# Reading a nanobody interface on a DUF4365 domain protein

The target is a DUF4365 domain-containing protein from Actinomycetes.

Target sequence, numbered sequentially from its first residue: MAADDYLLKSPDAGRMGKAAELLVAATCILQSRARINVSTSIIDDEGVDLVFHLREHAATLAVQVKARMSDGLVVKRQRFQANVRNSSFYPRRDLDMLFVYVDVTRGSIAQSWLVPSPDFEANTTVSAKGRRVFSASMSEGSHDKWSEYRLTEGELAPRVVQRLESGDL

Starting nanobody sequence, numbered the same way: QVQLQESGGGLVQAGGSLRLSCAASGSISSLSVWTWYRQAPGKQREWVATMYSSGLPVYASSVEGRFTLSRDNAKNTVYLQMNSLKPEDTAVYYCNLLSPKRSYWGQGTQVTVSS

This is the structural model for those sequences.
């Protein structure tokens, strides 16, 4: 249950979150054979963790990363669940929400969901505590409302390139 | 929607070659990305090679130099030429088409490399 993660504060939680961001950056660079460049925000007051672009391409794609680790207390239920604070959520065409499930034993992104922020807004509501909840099945056969955004291992970098080339950013 | 059909698998001796095909039925976006994956019995699915929409192929280090991707846009088909095959290349090979809105998967084709 994702609520157990909220009740169990880990002194390493911030470090594991940063590690997931670095893993996303490295994965995208390696899988694209360095077509993707990655930048980070020096001042992180808009919830943007990474910015992707292609060399000599004008478009950029900002992402907010939310990660869950394979050794976490709630991952055994085959569901990914994460909260996004509504007070720091400003949907726009060039911002995607990136949810990543990290296999900590292999050091790899086993699954992810890359969700345009307008679509995330349209498919979530704000709870009484001011949060939007992302909750998705990790099963490959799933047909939940997030299944069209689900990416298997190896699909993240190609999807980021598609987003940058689409002309919608 | 789009359906993918892999073909070209079979049994081959080590050092041999096979050419896999993946044909898409229906309309596909010009932004579509083709990927080959493989899965050996009891193992996790492994990325093999990706053809970006620009036509740029990229390969896993385990197959680079031995495998070659190509594409025929008129036939909506990608090919994986597999040379210098090794027993560790034995797997079911799956074709994936990543369109802007969704991912499509083929049913897989078996490749068996005997020593």
């Amino acid at each position: 249950m994702a609520a157990d993660d909220y009740l169990l504060k880990s002194p390493d939680a911030g470090r594991m979150g940063k590690a997931a961001e670095l893993l996303v950056a490295a994965t995208c660079i390696l899988q694209s054979r360095a077509r993707i460049n990655v930048s980070t925000s020096i001042i992180d007051d808009e919830g943007v963790d990474l910015v992707f672009h292609l060399r000599e391409h004008a478009a950029t794609l900002a992402v907010q990363v939310k990660a869950r680790m394979s050794d976490g207390l709630v991952v055994k239920r085959q569901r990914f669940q994460a909260n996004v604070r509504n007070s720091s959520f400003y949907p726009r065409r060039d911002l995607d929400m990136l949810f990543v499930y990290v296999d900590v034993t292999r050091g790899s992104i086993a699954q992810s969901w890359l969700v345009p922020s307008p679509d995330f807004e349209a498919n979530t509501t704000v709870s009484a505590k001011g949060r939007r909840v992302f909750s998705a099945s990790m099963s490959e056969g799933s047909h939940d409302k997030w299944s069209e955004y689900r990416l298997t291992e190896g699909e993240l970098a190609p999807r980021v390139v598609q987003r940058l080339e689409s002309g919608d950013l | 929607q789009v359906q993918l059909q892999e073909s070209g698998g079979g049994l081959v001796q080590a050092g041999g070659s096979l050419r896999l095909s993946c044909a898409a039925s229906g309309s596909i976006s010009s932004l579509s990305v083709w990927t080959w994956y493989r899965q050996a019995p009891g193992k996790q699915r492994e990325w093999v090679a990706t053809m970006y929409s620009s036509g740029l192929p990229v390969y896993a280090s385990s197959v680079e130099g031995r495998f070659t991707l190509s594409r025929d846009n008129a036939k909506n088909t990608v090919y994986l030429q597999m040379n210098s095959l090794k027993p560790e290349d034995t797997a079911v090979y799956y074709c994936n088409l990543l369109s802007p809105k969704r991912s499509y998967w083929g049913q897989g084709t078996q490749v068996t490399v005997s020593s």

Everything below about structure or binding is computed, drawn from a model's scoring of the interface, and nothing was measured in a laboratory.

## CDR2 beside Pro158

The first step made one replacement in the binder, Tyr52→Trp. Predicted binding to the target, given Tyr52→Trp, dropped, and the starting design remained the working design. Tyr52 sits in CDR2, where it packed on the target's helical residues Pro158 and Val161. The model could not place Trp52 reliably. Both side chains are aromatic, but tryptophan is larger, and the extra bulk may not have suited this site.

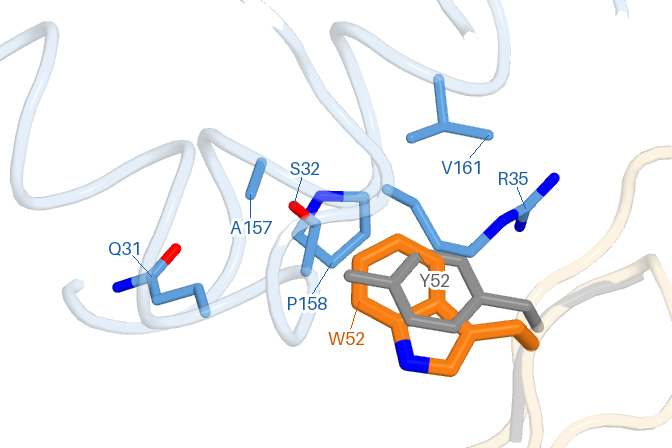
Close-up of Tyr52→Trp, with the old side chain in gray, the new one in orange and target residues including Arg35, Pro158 and Val161 in blue. Dashes in these pictures mark polar contacts in a single prediction; the text counts only contacts that most of the models share.

## Position 98 and its neighbors

The second step replaced a CDR3 residue, Leu98→Arg. I'd call Leu98→Arg a clear loser for predicted binding to the target: it ranked far below the working design, which stayed unchanged. Leu98 had packed on the target's Pro158, Arg159 and Gln162, and its backbone hydrogen-bonded to Gln162. No dependable arrangement was predicted for Arg98. The likely problem is charge, since the replacement put a positive side chain where a nonpolar one had lain against the target's own Arg159.

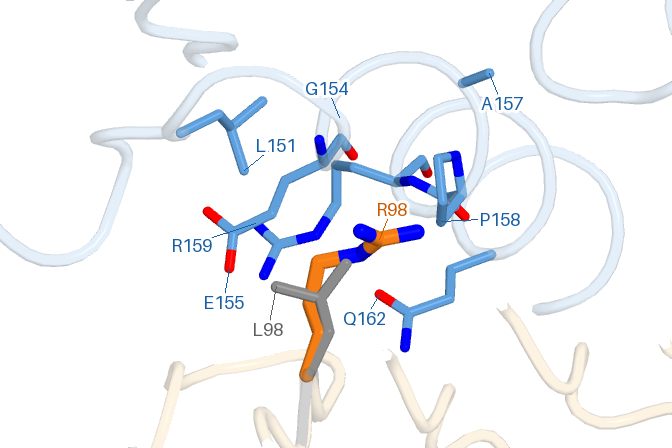
Close-up of Leu98→Arg, laid onto the earlier design's pose, with target residues Pro158, Arg159 and Gln162.

The third step combined Leu31→Ile in CDR1, Ser54→Asp in CDR2 and Leu98→Met in CDR3. Applied to this binder, the set yielded a tighter predicted binder of the target, and all three were carried forward into a new working design. Ile31 kept the backbone hydrogen bond to the target's Gln162 and packed on Glu165 and Gln162 as well as Ser166. Asp54 formed a salt bridge with the target's Arg35, which Ser54 had scarcely reached. Met98 kept its backbone bond to Gln162 and packed on Glu155, Pro158 and Arg159. Nearby, Leu56 exchanged its packing on Arg35 for a backbone hydrogen bond to it. Opposite charges at Asp54 and Arg35 offer a plausible reason for the gain, but the three replacements were not separated.

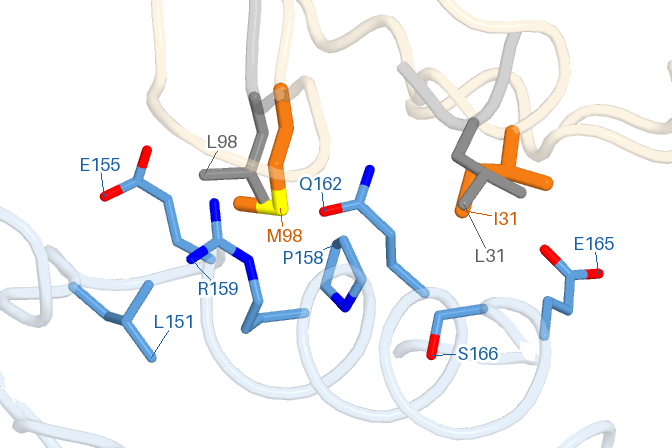
Close-up of Leu98→Met and Leu31→Ile, with target residues Glu155, Pro158, Arg159, Gln162, Glu165 and Ser166.

The fourth step replaced the next CDR3 residue, Ser99→Trp. The model assessed Ser99→Trp, and the binder was predicted to underperform the working design, which was kept. Ser99 had made a backbone hydrogen bond to the target's Arg159. Trp99 lost it and made only a glancing contact with Gln162, while Ile31 lost its own backbone bond to Gln162. A large aromatic side chain in place of a small one may have disturbed this closely fitted stretch.

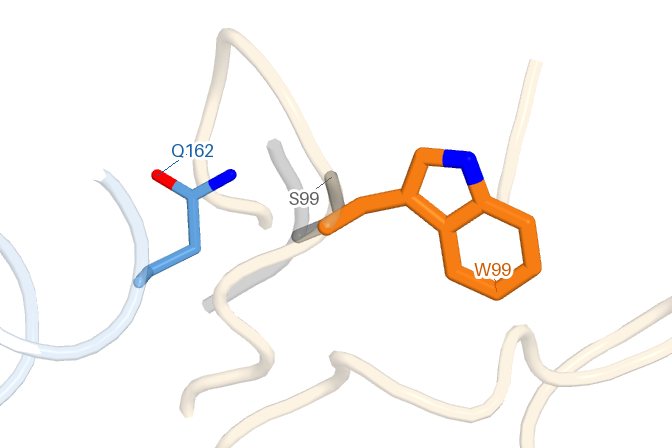
Close-up of Ser99→Trp, with target residue Gln162.

## CDR1 and CDR2 across the helix

The fifth step paired Val33→Ile in CDR1 with Tyr52→Glu in CDR2. In the presence of both replacements, predicted binding to the target appeared enhanced, and the pair entered the working design. Val33 had packed on the target's Pro158; Ile33 reached Arg159 and Gln162 too. In this design Tyr52 had hydrogen-bonded through its side chain to the backbone of the target's Gln31 and packed on Ser32, Arg35, Pro158 and Val161. Glu52 kept the contact with Pro158 and formed a salt bridge with Arg35.

The binder also shifted on the target. Its Thr35 gained a hydrogen bond to Glu155 and packed there, and Tyr37 packed on Thr152. In exchange, the binder lost the salt bridge from Arg45 to Glu140, the hydrogen bond from Ser53 to Glu165 and the backbone bond from Leu56 to Arg35. The larger nonpolar surface of Ile33 may have helped, though its share cannot be told apart from that of Glu52.

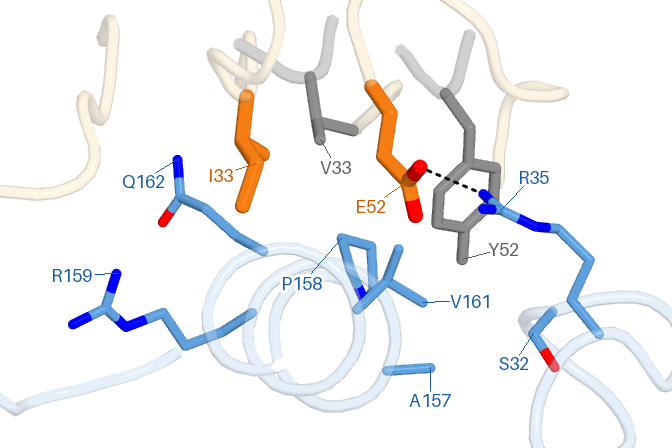
Close-up of Tyr52→Glu and Val33→Ile, with target residues Arg35, Pro158, Arg159 and Gln162.

The sixth step changed Ser32→Thr and Ile33→Gln in CDR1 together with Ser99→Gly in CDR3. The call on this set, by prediction: far worse, with the working design retained. Ile33 had packed on the target's Pro158, Arg159 and Gln162, whereas Ser32 and Ser99 had touched the target only lightly. None of the new residues was placed with any certainty. Gln33 brought polarity to a position that had made nonpolar contact, a likely contributor, but the set does not isolate it.

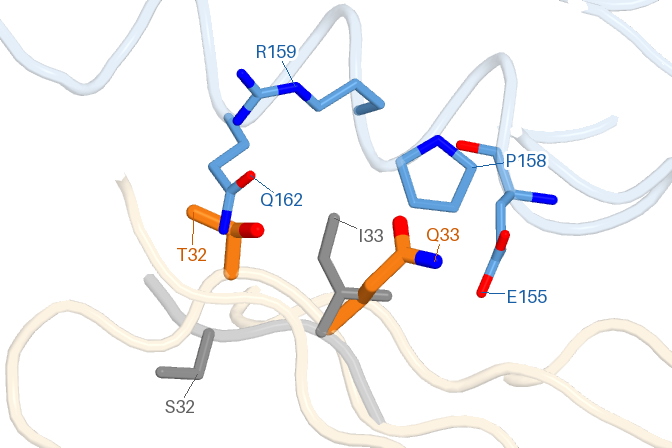
Close-up of Ile33→Gln and Ser32→Thr, laid onto the earlier design's pose, with target residues Pro158, Arg159 and Gln162.

The seventh step brought together Ser32→Tyr, Ile33→Asn and, in CDR3, Pro100→Thr. Predicted binding to the target, given these replacements, dropped sharply, and none was kept. Beyond the packing of Ile33, this set altered Pro100, whose backbone hydrogen-bonded to the target's Arg159 and whose side chain packed on Gln162. The model gave no trustworthy position for the three new residues. Asn33 is both smaller and more polar than isoleucine, which may have weakened the contact with Pro158; the other two changes could also have contributed.

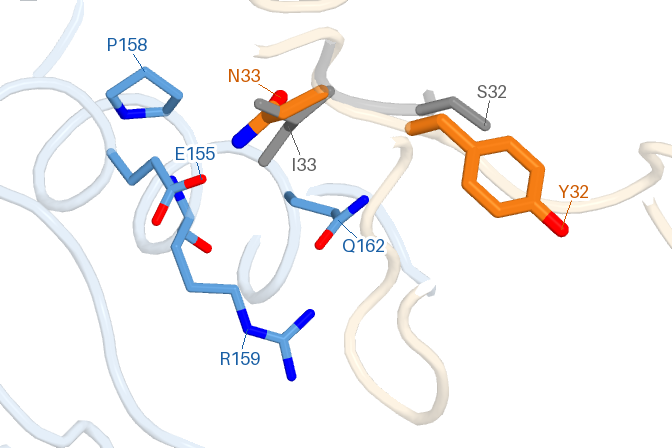
Close-up of Ile33→Asn and Ser32→Tyr, laid onto the earlier design's pose, with target residues Pro158, Arg159 and Gln162.

The eighth step joined Ile33→Val and Thr35→Val in CDR1 with Ser99→Asp in CDR3. I'd call the set a heavy loser for predicted binding to the target, and the working design stood. Thr35 had hydrogen-bonded to the target's Glu155 and packed on it. Valine's nonpolar side chain cannot make such a bond, which may account for part of the drop. Val33 had been present in earlier working designs, so it was not unworkable in every setting. The contacts of the new residues were too uncertain to divide the blame.

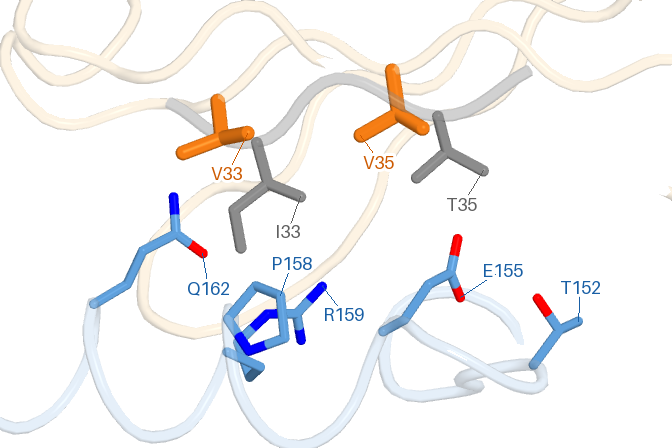
Close-up of Ile33→Val and Thr35→Val, with target residues Glu155, Pro158, Arg159 and Gln162.

## Position 50 beside Gly154

The ninth step made a single CDR2 replacement, Thr50→Glu. Applied to this binder, it yielded a far looser predicted binder of the target, so Thr50 stayed. Thr50 had packed on the target's Gly154, in a loop, and on Glu155, at a helix. Glu50 had no reliably predicted position. It is longer than threonine and negatively charged, a poor match, in all likelihood, for a tight site beside Glu155.

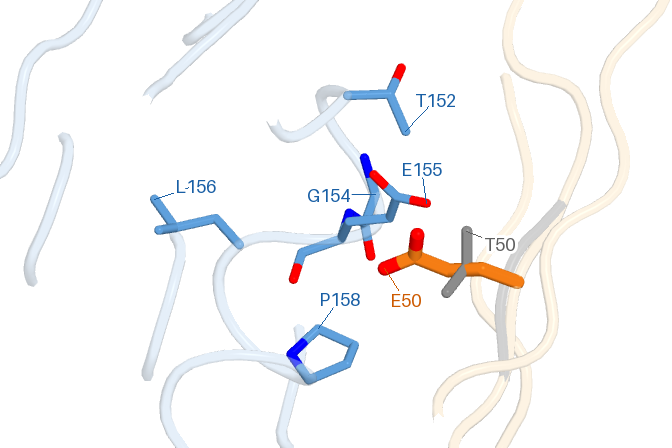
Close-up of Thr50→Glu, laid onto the earlier design's pose, with target residues Gly154 and Glu155.

## CDR1 at Gln162

The tenth step paired Ile31→Leu with Ile33→Glu. The model assessed the pair, and the binder was predicted to underperform the working design by a wide margin; neither was adopted. Ile31 had packed on the target's Gln162, Glu165 and Ser166 while its backbone bonded to Gln162, and Ile33 had packed on Pro158, Arg159 and Gln162. Neither new side chain could be located securely. Placing a charge at position 33, where a nonpolar group had packed, is the more obvious liability, but the pair leaves Leu31 untested by itself.

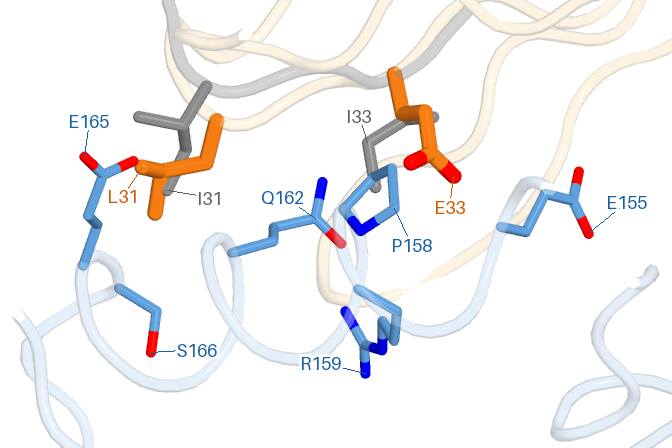
Close-up of Ile31→Leu and Ile33→Glu, laid onto the earlier design's pose, with target residues Pro158, Arg159, Gln162, Glu165 and Ser166.

## Along the CDR3 loop

The eleventh step changed Asn96→Tyr and Ser99→Thr. In the presence of both, predicted binding to the target appeared diminished, and the working design was left as it was. Locally the new contacts looked favorable: Tyr96 hydrogen-bonded to the target's Glu155 and packed on it, and the backbone of Thr99 bonded to Arg159. The binder shifted, however. Arg45 regained its salt bridge with Glu140 and Met98 packed on Glu155 and Pro158, but Ile33 lost its packing on Pro158 and Arg159, and Thr35 lost its hydrogen bond to Glu155. The larger Tyr96 may have forced that trade, though the pair does not prove it.

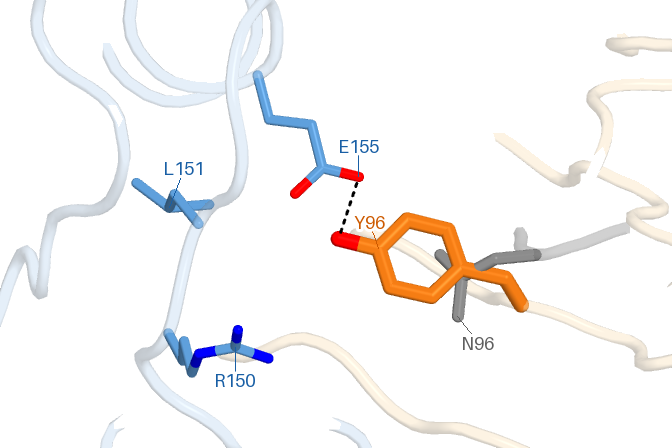
Close-up of Asn96→Tyr, with target residues Arg150, Leu151 and Glu155.

The twelfth step made one replacement, Pro100→Val. The call, by prediction: far worse, and Pro100 was retained. Pro100 had hydrogen-bonded through its backbone to the target's Arg159 and packed on Gln162, while Val100 had no reliable predicted contacts. Valine is also nonpolar and of broadly similar size, so neither property explains so large a loss, and the contacts do not settle the matter.

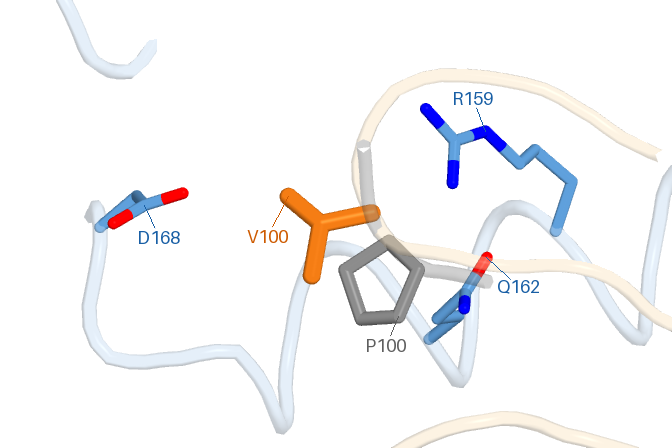
Close-up of Pro100→Val, with target residues Arg159, Gln162 and Asp168.

The thirteenth step replaced Ser103→Lys, farther along CDR3. Predicted binding to the target, given Ser103→Lys, rose by a large margin, and the replacement joined the working design. Ser103 had made no lasting contact with the target. The side chain of Lys103 hydrogen-bonded to the backbone of Ser147 and Arg150, its backbone bonded to Glu148, and it packed on Glu148. Met98 gained packing on Glu155 and Arg159, while Glu52 lost its salt bridge with Arg35. A long, positive side chain near the negative Glu148 is a sensible explanation, and here a single replacement accounts for the whole change.

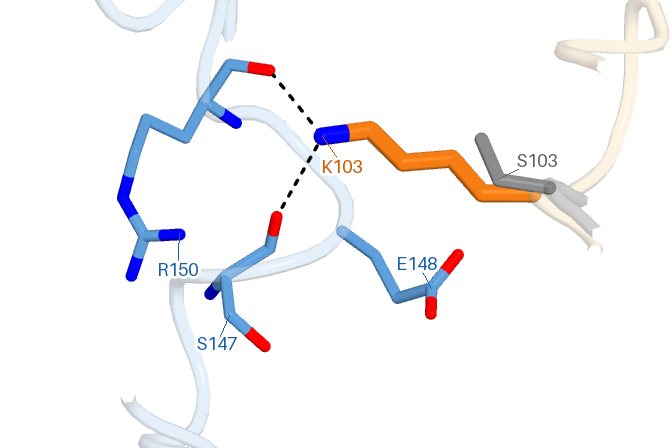
Close-up of Ser103→Lys, with target residues Ser147, Glu148 and Arg150.

## CDR3 charges and combined changes

The fourteenth step combined Thr50→Asn in CDR2 with Lys101→Gly and Lys103→Tyr in CDR3. I'd call this set a severe loser for predicted binding to the target, and it was set aside. Lys101 had formed a salt bridge with the target's Asp168, and Lys103 had held the contacts at Ser147, Glu148 and Arg150. The replacements were not placed dependably. Removing two positive charges that faced acidic residues probably hurt, although Asn50 changed at the same time.

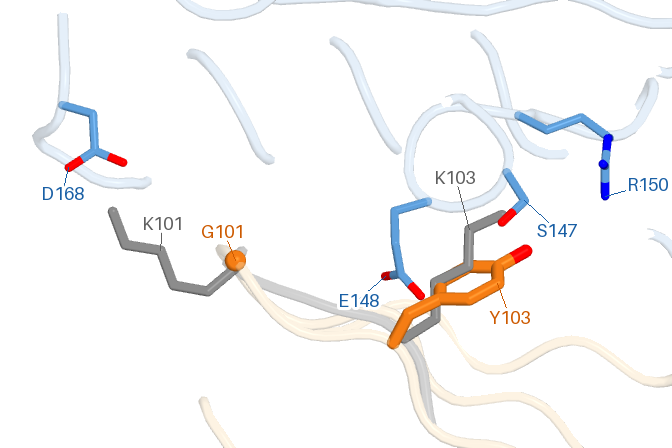
Close-up of Lys103→Tyr and Lys101→Gly, laid onto the earlier design's pose, with target residues Ser147, Glu148, Arg150 and Asp168.

The fifteenth step spread across all three loops: Ile33→Lys, Leu56→Val and Met98→Ser. Applied to this binder, the set yielded a much looser predicted binder of the target, and the working design persisted. Met98 had packed on the target's Leu151, Glu155 and Arg159, Ile33 on Pro158, Arg159 and Gln162, and Leu56 on Arg33. No new contact was predicted reliably. The set exchanged nonpolar surface for a charge at position 33 and a small polar group at 98, a likely but unseparated cause.

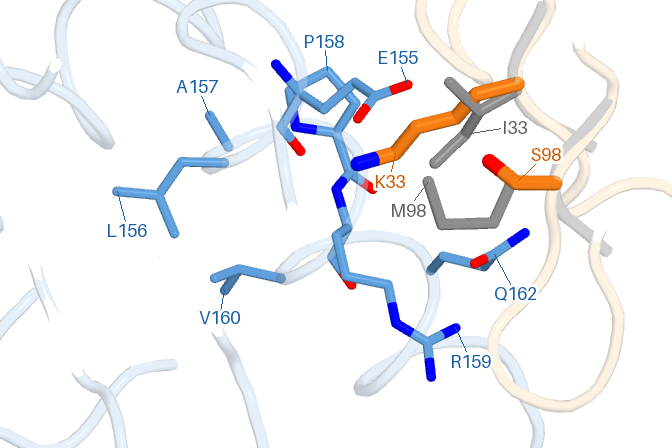
Close-up of Ile33→Lys and Met98→Ser, laid onto the earlier design's pose, with target residues Glu155, Pro158, Arg159 and Gln162.

The sixteenth step returned to CDR2 with Thr50→Arg. The model assessed Thr50→Arg, and the binder was predicted to fall far short of the working design, so Thr50 remained. The side chain of Arg50 hydrogen-bonded to the backbone of the target's Gly154. Salt bridges also appeared from Arg45 to Glu140 and from Lys103 to Glu155, along with a hydrogen bond from Ser53 to Glu165. Against these, Thr35 lost its contacts with Glu155, and Ile33 its packing on Arg159. Arginine's greater size may have disturbed the fit, but the contacts alone do not explain so large a drop.

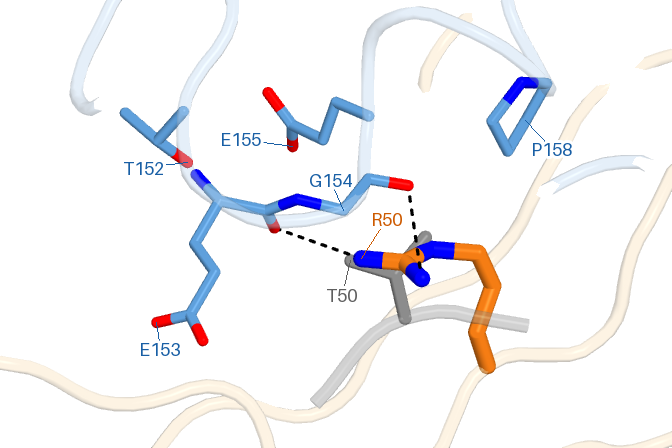
Close-up of Thr50→Arg, with target residues Gly154, Glu155 and Pro158.

## The final design

The best design was the one reached with Ser103→Lys. It carried Leu31→Ile, Val33→Ile, Tyr52→Glu, Ser54→Asp, Leu98→Met and Ser103→Lys, and was predicted to bind far better than the starting nanobody.

Final binder sequence: QVQLQESGGGLVQAGGSLRLSCAASGSISSISIWTWYRQAPGKQREWVATMESDGLPVYASSVEGRFTLSRDNAKNTVYLQMNSLKPEDTAVYYCNLMSPKRKYWGQGTQVTVSS

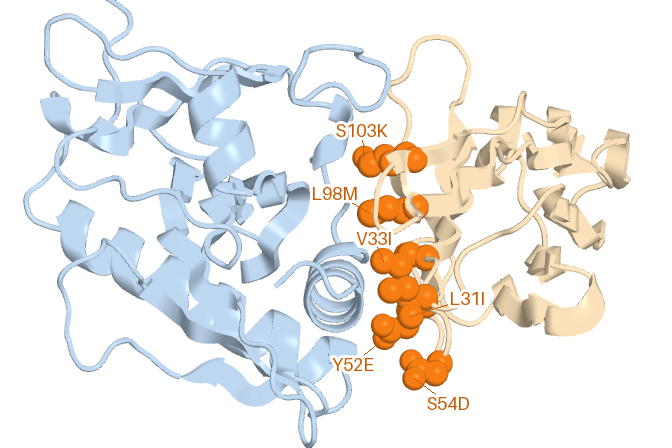
The whole final complex, with the target in pale blue, the binder in pale orange and the side chains that differ from the start as orange spheres.

## What this target wants from a binder

The predictions favor a nonpolar core against the target's helix around Pro158, Arg159 and Gln162. Binder position 33 suits isoleucine; glutamine, asparagine, glutamate and lysine all appeared there in losing sets, though never alone. Position 98 suits leucine or methionine. Arginine there failed by itself, and serine failed in company. Isoleucine at 31 belongs to the best design, but its advantage over leucine was never isolated.

Around that core, the predictions favor charges that match the target's. Lys103, near Glu148, has the clearest support, because it was tested alone. Lys101 opposite Asp168 and Asp54 opposite Arg35 fit the same logic with less certainty. Glu52 arrived in a winning pair, yet its salt bridge did not last into the final design, so its value remains open.

Some positions seem to call for restraint. Thr50, beside Gly154, is best left alone: glutamate and arginine each failed there singly, despite their opposite charges. Pro100 is best kept, since even valine was costly. Ser99 is safest small and unchanged, as tryptophan lost alone and other choices lost in combination. Thr35 is worth keeping for its hydrogen bond to Glu155, though valine was tried there only among other changes.

The broader lesson is to judge a replacement by the whole interface. Tyr96 and Arg50 both came with new contacts, and both designs were still predicted to bind less well.